Nanobody variants against NrdR

An arginine in a loop of the transcriptional repressor NrdR marks this binding site, offering a positive charge beside helices rich in hydrophobic side chains. All structures here are computed, and each outcome comes from comparing how modelled interfaces score, with nothing measured.

Target sequence: MKKKLRRGMLKALEKRPVNSDDIEMSISHIKSQLRATGEREVSASMVGNLVMEALKKLDKVAYIRFASVYRSFEDIREFGEEIAKLQD

Starting nanobody: QVQLVESGGGLVQPGGSLRLSCAASGFSILTALMTWVRQAPGKGPEWIADILGGIITYRDDSTKGRFTISRDNAKNTLYLQMTSLKPEDTALYYCTAEILGGRPERGGPEYRGPGTQVTVSS

The two are predicted to dock like this:
């Protein structure tokens, strides 16, 4: 679980201007969020959603990279709608 | 099929301005992470700025405030407006595209153009 979480974060943040301390803090925060649920088994979809929330705060481009794979954007309209959500 | 072609480089005096273009074909720049990169002889690449949809990131402090990334969706073309040019801005400027969405591959294919030379000298 932890290695997949870390690997997914680092892949999405590849060549993005985010320092490693912020990445590690985000990983620690996600782990804390997962422990707070009290569940013995954690689904891949739950981890994926927490990763996306963290990436949105760290780097919006990394968020879109991860979301494009995780949600399998098939349509330019879907892609545009997801980007528009980040514009606030 | 996918092609990126830069233009607009040349010789310019310090303090001058240039507008670089990156014409894209074979894909829509709307669904790509488009990046301007420069490389001077004997140095590594420097990432200047990227754009994805309406999200712009300036990555190089030395050009921040002087260089502006933009695009024209109708022309499928990326731009770099350069002002207050300095001799240290002399480099080969090229664009890259990481195509996102509309496909099942992981990490999306990445392409780069041949570049356009910018030389800033008296």
């Amino acid at each position: 679980m932890k290695k997949k979480l870390r690997r997914g974060m680092l892949k999405a943040l590849e060549k993005r201007p985010v320092n490693s301390d912020d990445i590690e803090m985000s990983i620690s925060h996600i782990k804390s969020q997962l422990r707070a649920t009290g569940e013995r088994e954690v689904s891949a979809s739950m981890v994926g959603n927490l990763v996306m929330e963290a990436l949105k705060k760290l780097d919006k481009v990394a968020y879109i990279r991860f979301a494009s794979v995780y949600r399998s954007f098939e349509d330019i309209r879907e892609f545009g709608e997801e980007i528009a959500k980040l514009q606030d | 099929q996918v092609q990126l072609v830069e233009s607009g480089g040349g010789l310019v005096q310090p303090g001058g301005s240039l507008r670089l273009s990156c014409a894209a074909s074979g894909f829509s720049i709307l669904t790509a992470l488009m990046t301007w990169v420069r490389q001077a002889p004997g140095k590594g690449p420097e990432w200047i700025a990227d754009i994805l949809g309406g999200i712009i990131t300036y990555r190089d402090d030395s050009t921040k405030g002087r260089f502006t990334i933009s695009r024209d969706n109708a022309k499928n073309t990326l731009y770099l407006q350069m002002t207050s040019l300095k001799p240290e801005d002399t480099a080969l400027y090229y664009c890259t595209a990481e195509i996102l969405g509309g496909r099942p591959e992981r990490g999306g294919p990445e392409y780069r153009g041949p570049g356009t030379q910018v030389t800033v000298s008296s």

Numbering runs sequentially along each chain, without an antibody scheme. The arginine is the target's R16, and every substitution is in the binder. The starting nanobody is the current lead until a mutant outscores it.

Q: What does D50Y+G107W do? In CDR2, D50 forms a salt bridge with target R16, while G107 in CDR3 has no stable contact.

A: The mutant is far inferior by the score and cannot be placed reliably on the target. Losing the charge pair or adding bulk could each be responsible.

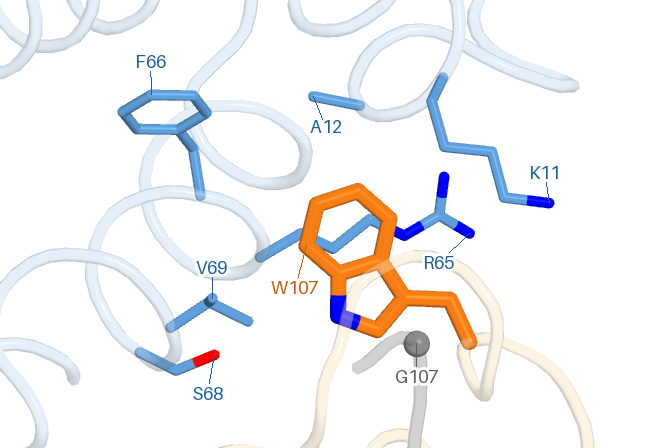
G107W near target K11, A12, R65, F66, S68 and V69, with the old side chain gray, the new one orange and target residues blue. Only one of the repeated predictions is pictured each time, with dashes for its possible hydrogen bonds; the text follows the consensus of the predictions, so the two can differ.

Q: How does L100T+E110Y in CDR3 fare? L100 rests against target F79, and E110 grazes target K15.

A: It brings a large predicted loss, with no dependable binding arrangement. A small, polar threonine may cover F79 poorly, but its effect cannot be separated from that of E110Y.

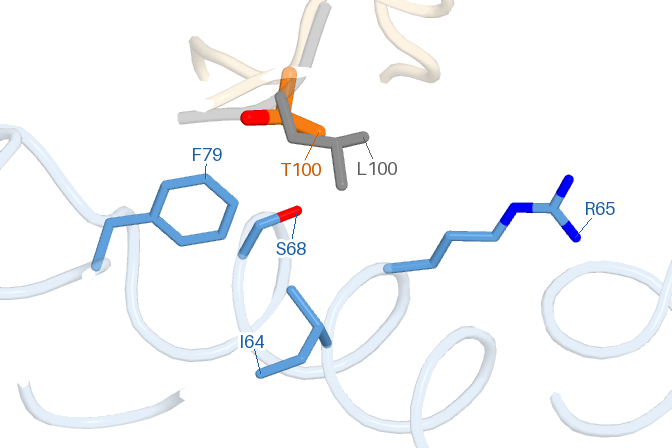
L100T, overlaid on the earlier pose, with target I64, R65, S68 and F79.

Q: A32 in CDR1 makes no lasting contact with the target. What follows from A32F?

A: It is predicted to diminish binding sharply, and the nanobody's placement becomes uncertain. Contacts do not explain this, though the ring might distort CDR1.

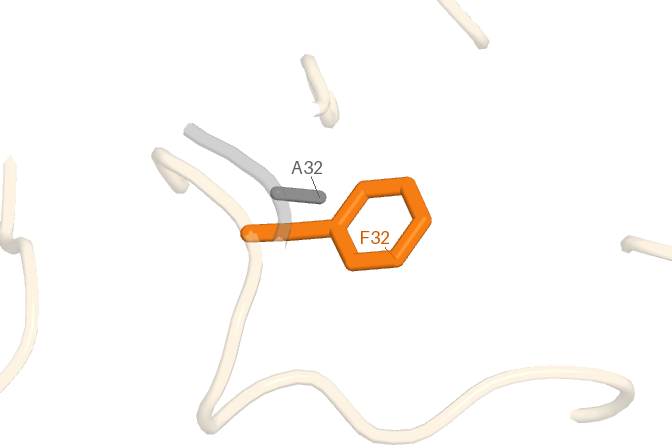
A32F, with no target residue close enough to be drawn.

Q: L30 in CDR1 lies against target I76. What happens with L30Y?

A: The score is about level, so the current lead stays. Y30 meets target I83 and hydrogen-bonds to Q87, and binder T31 also reaches I83. These contacts may simply offset the one given up at I76.

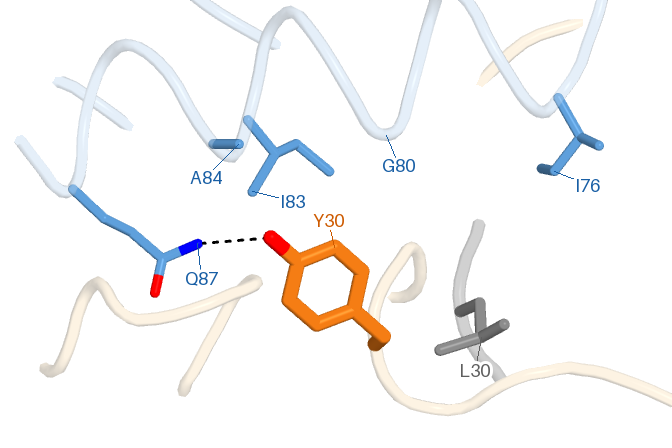
L30Y with target I76, I83 and Q87.

Q: And L33Y, where the CDR1 leucine touches target V61?

A: Predicted binding is essentially unchanged, and the substitution is not kept. Y33 still touches V61, adds target R65 and hydrogen-bonds to R16. The nanobody shifts and picks up contacts elsewhere, so a busier interface need not score better.

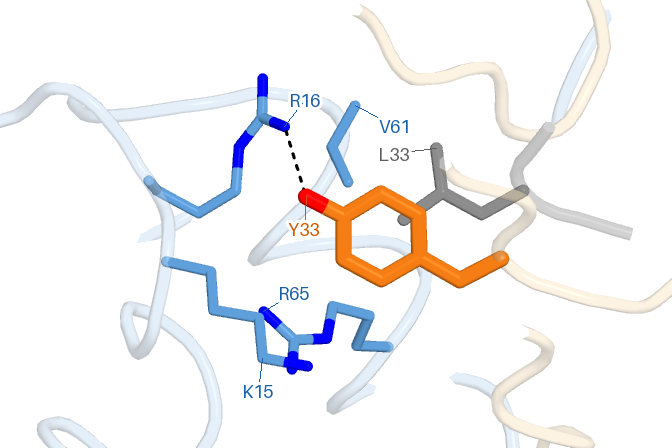
L33Y with target K15, R16, V61 and R65.

Q: L52 in CDR2 nestles among target V61, I64 and I83. How does L52I compare?

A: It is inferior by the score. I52 keeps I64 and I83 but loses V61. Isoleucine branches closer to the backbone than leucine, a shape that probably fits this patch less well.

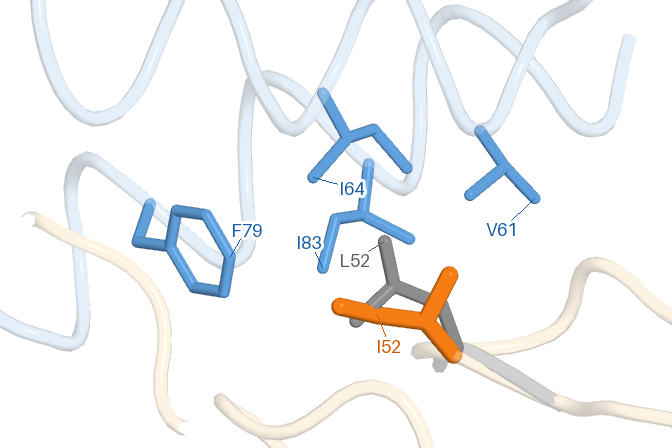
L52I with target V61, I64, F79 and I83.

Q: G101 in CDR3 only brushes target S68 and F73. What does G101L do?

A: It is predicted to boost binding, and this mutant becomes the current lead. L101 lies against target F73, D75, I76 and F79, probably burying hydrophobic surface that glycine leaves open. Elsewhere, binder R106 gains target K11, while binder T31 loses F79.

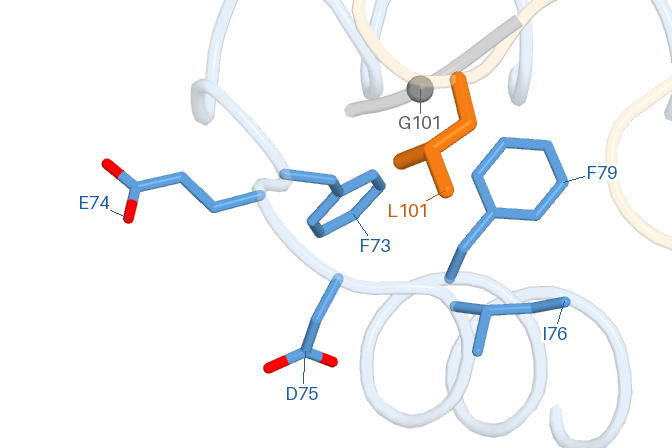
G101L with target F73, E74, D75, I76 and F79.

Q: What about L30N+L52Y? L30 now lightly touches target I76, F79 and I83, while L52 sits against V61, I64, F79 and I83.

A: The predicted loss is large, and no trustworthy complex emerges. Tyrosine may be too big for the leucine's space, although the polar N30 could contribute.

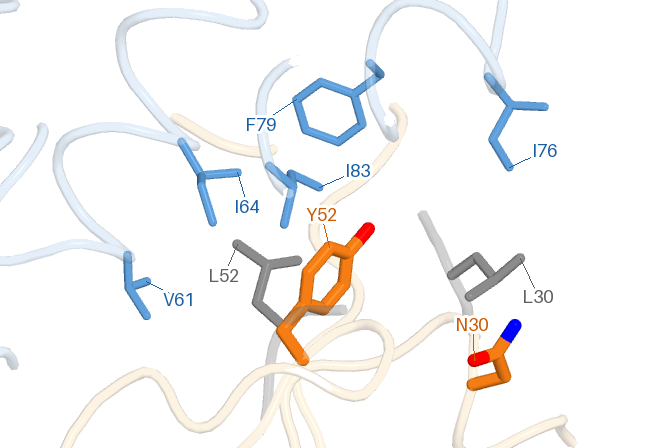
L30N+L52Y with target V61, I64, I76, F79 and I83.

Q: How does L52I+G53I perform? L52 occupies that same hydrophobic patch, and its neighbour G53 skims target I83.

A: The pair is predicted to diminish binding. I53 contacts I83, but I52 retains only target F79, and CDR3 loses contacts with target R65, D75 and K11. The added side chain apparently does not make up for isoleucine's poorer fit at 52.

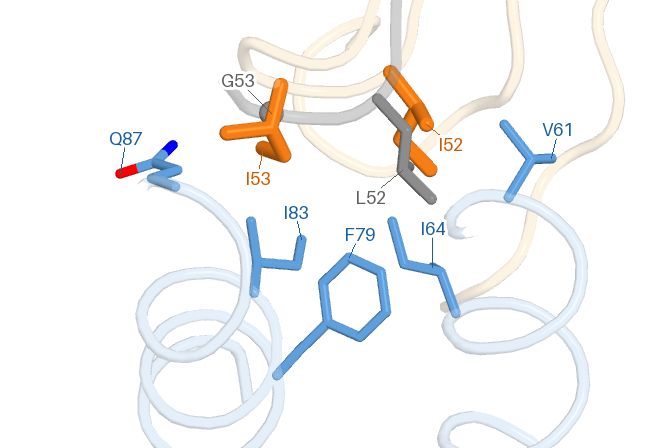
L52I+G53I with target V61, I64, F79, I83 and Q87.

Q: D50 pairs with target R16. What is the effect of D50E?

A: The result is a predicted loss. The salt bridge survives, but hydrogen bonds from binder T57 to R16 and from binder R59 to the target's K15 backbone disappear. The longer glutamate probably upsets the spacing of this network.

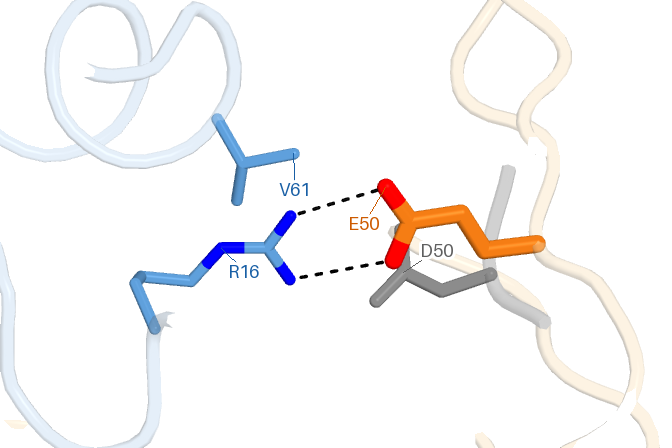
D50E with target R16 and V61.

Q: What comes of L100I+L101E? L100 touches target R65 and F79, and L101 covers F73, D75, I76 and F79.

A: By the score, this mutant is far inferior. I100 keeps only F79, E101 finds no stable partner, and binder L52 loses target F79 and I83. A carboxylate likely suits this hydrophobic, acid-edged patch badly, though neither substitution is tested alone.

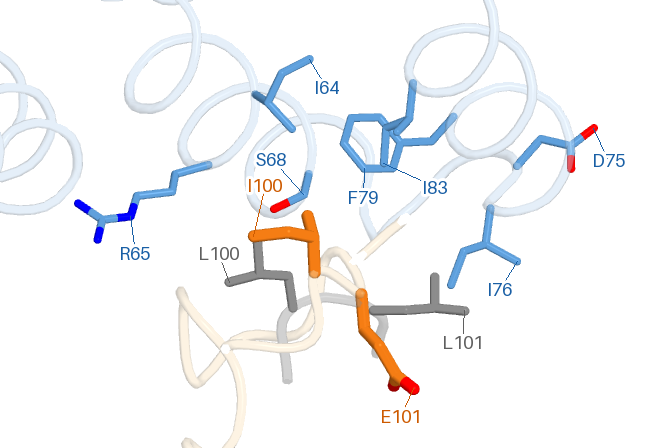
L100I+L101E with target I64, R65, S68, D75, I76, F79 and I83.

Q: T31 in CDR1 leans on target I76. How does T31G fare?

A: The score hardly moves, and the current lead stays. G31 only grazes target I76 and F79, and binder R106 loses target K11. The threonine's packing seems to contribute little.

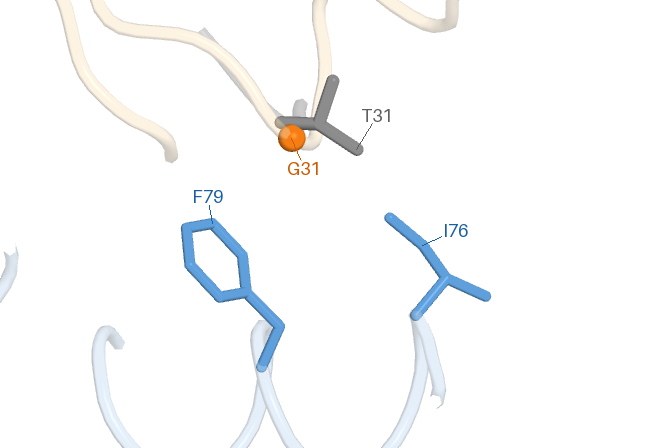
T31G with target I76 and F79.

Q: What does D50R+L101G do? D50 bridges to target R16, and L101 rests on F73, D75, I76 and F79.

A: It is predicted to diminish binding greatly, leaving no reliable pose. One substitution sets a positive charge against R16 and the other undoes an earlier predicted gain, so both plausibly contribute.

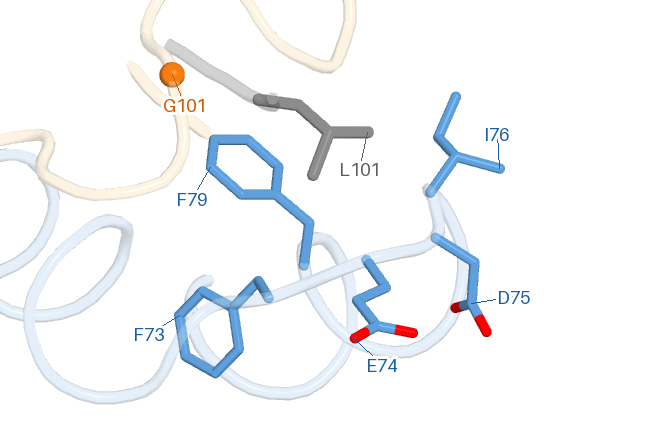
L101G, overlaid on the earlier pose, with target F73, E74, D75, I76 and F79.

Q: How about L100I+E105Y in CDR3? L100 contacts target R65 and F79, and E105 lies against target V69.

A: This mutant is superior by the score and becomes the current lead. I100 keeps R65 and F79, adds target I64 and makes a backbone hydrogen bond to S68. Y105 settles against target K11 and R65, while binder R106 loses K11. Closer packing at either position could explain the result.

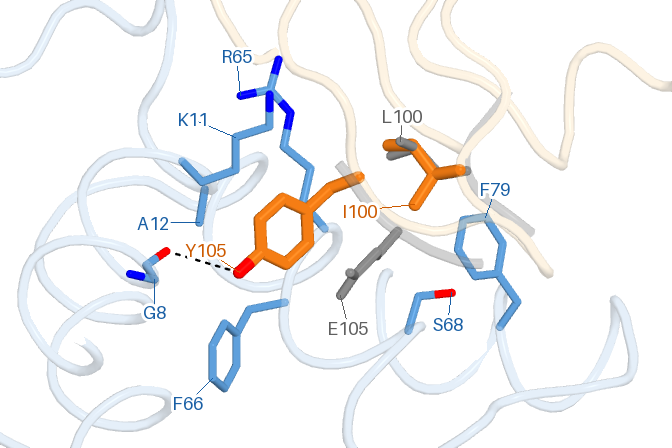
L100I+E105Y with target K11, A12, R65, F66, S68 and F79.

Q: T31 still touches target I76. What happens with T31Y?

A: A large predicted loss follows. Y31 reaches target I76 and F79, but binder L30 loses I76, binder I55 loses target I83, and binder I100 loses its hydrogen bond to target S68. Since glycine is tolerated here, the ring's bulk probably pushes other residues out of place.

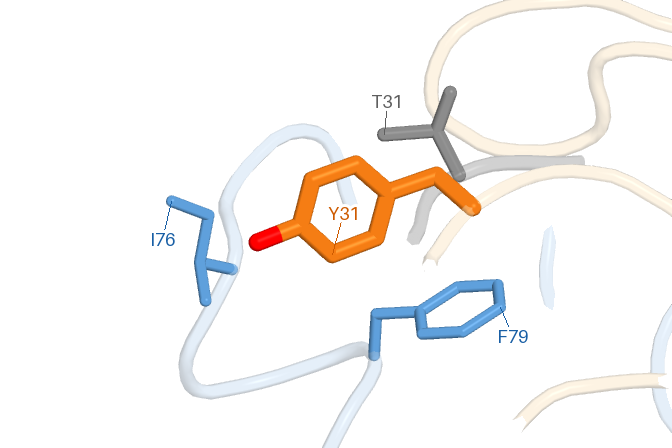
T31Y with target I76 and F79.

Q: R106 in CDR3 now has no persistent target contact. What does R106I do?

A: It gives a predicted gain, making this mutant the current lead. I106 tucks among target K11, A12, R65, F66 and V69, while binder Y105 gives up K11 and R65. Isoleucine likely suits this nonpolar surface, where arginine would face the like charges of K11 and R65.

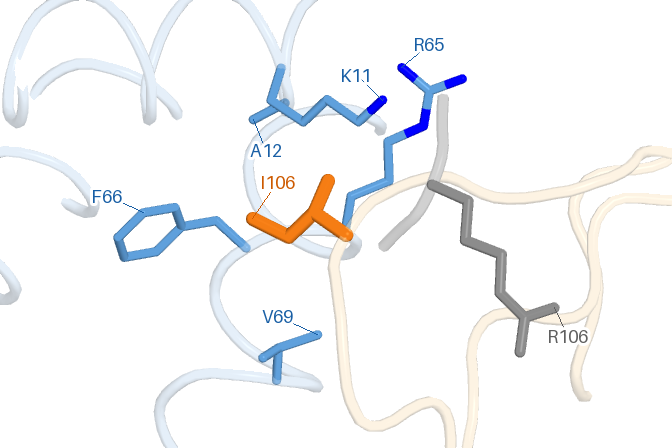
R106I, with the previous binder overlaid on the new pose, beside target K11, A12, R65, F66 and V69.

Q: How does T31N+L52Y compare? T31 rests on target I76, and L52 on V61, I64, F79 and I83.

A: It is far inferior by the score, with no convincing placement on the target. Both mutants containing L52Y behave this way, which suggests crowding at 52, though neither isolates it.

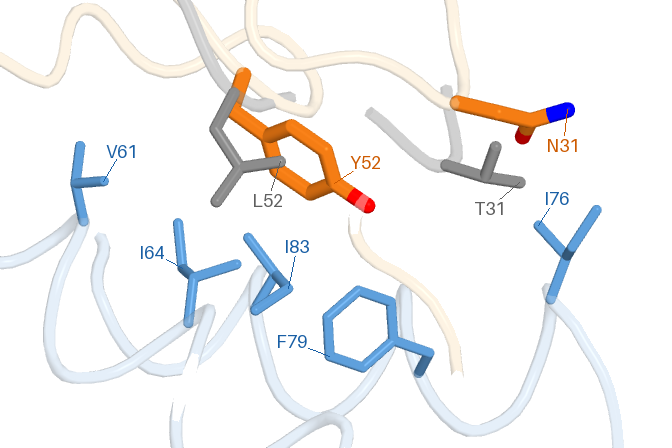
T31N+L52Y with target V61, I64, I76, F79 and I83.

The best design overall carries L100I+G101L+E105Y+R106I. It is far superior to the start by the score, and its interface is predicted with confidence.

Final sequence: QVQLVESGGGLVQPGGSLRLSCAASGFSILTALMTWVRQAPGKGPEWIADILGGIITYRDDSTKGRFTISRDNAKNTLYLQMTSLKPEDTALYYCTAEIILGRPYIGGPEYRGPGTQVTVSS

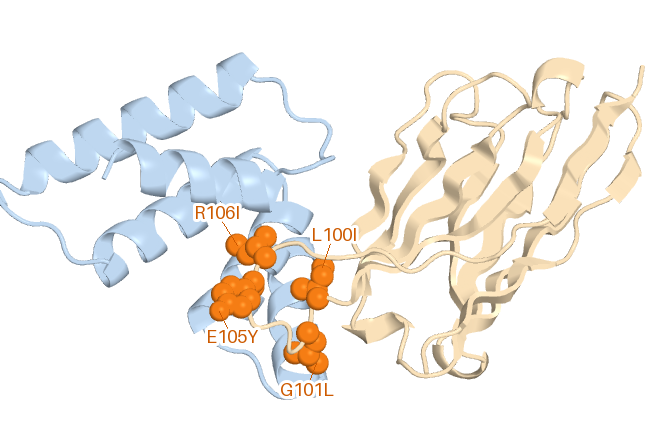
The final complex, with the target pale blue, the binder pale orange and side chains that differ from the start as orange spheres.

Against NrdR, the predictions favor aliphatic side chains in CDR3: leucine at 101 for target F73, I76 and F79, and isoleucine at 106 for the surface around target A12, F66 and V69. Binder I100, against target R65 and F79, is favored together with Y105, though their separate shares are unknown. In CDR2, the predictions prefer leucine at 52 for target V61, I64, F79 and I83, and aspartate at 50, which holds target R16 alongside binder T57. The final model also shows binder I55 on target K60, I83 and L86, and salt bridges from binder E98 and E110 to target R65 and K15, none tested by a single substitution.

Binder positions 30 and 33 accept tyrosine, and 31 accepts glycine, without predicted benefit. The predictions argue against large rings at 31 and 32, isoleucine at 52 and a longer acid at 50. Paired substitutions suggest also avoiding tyrosine at 52, loss of the acid at 50, and polar or acidic side chains at 100 and 101.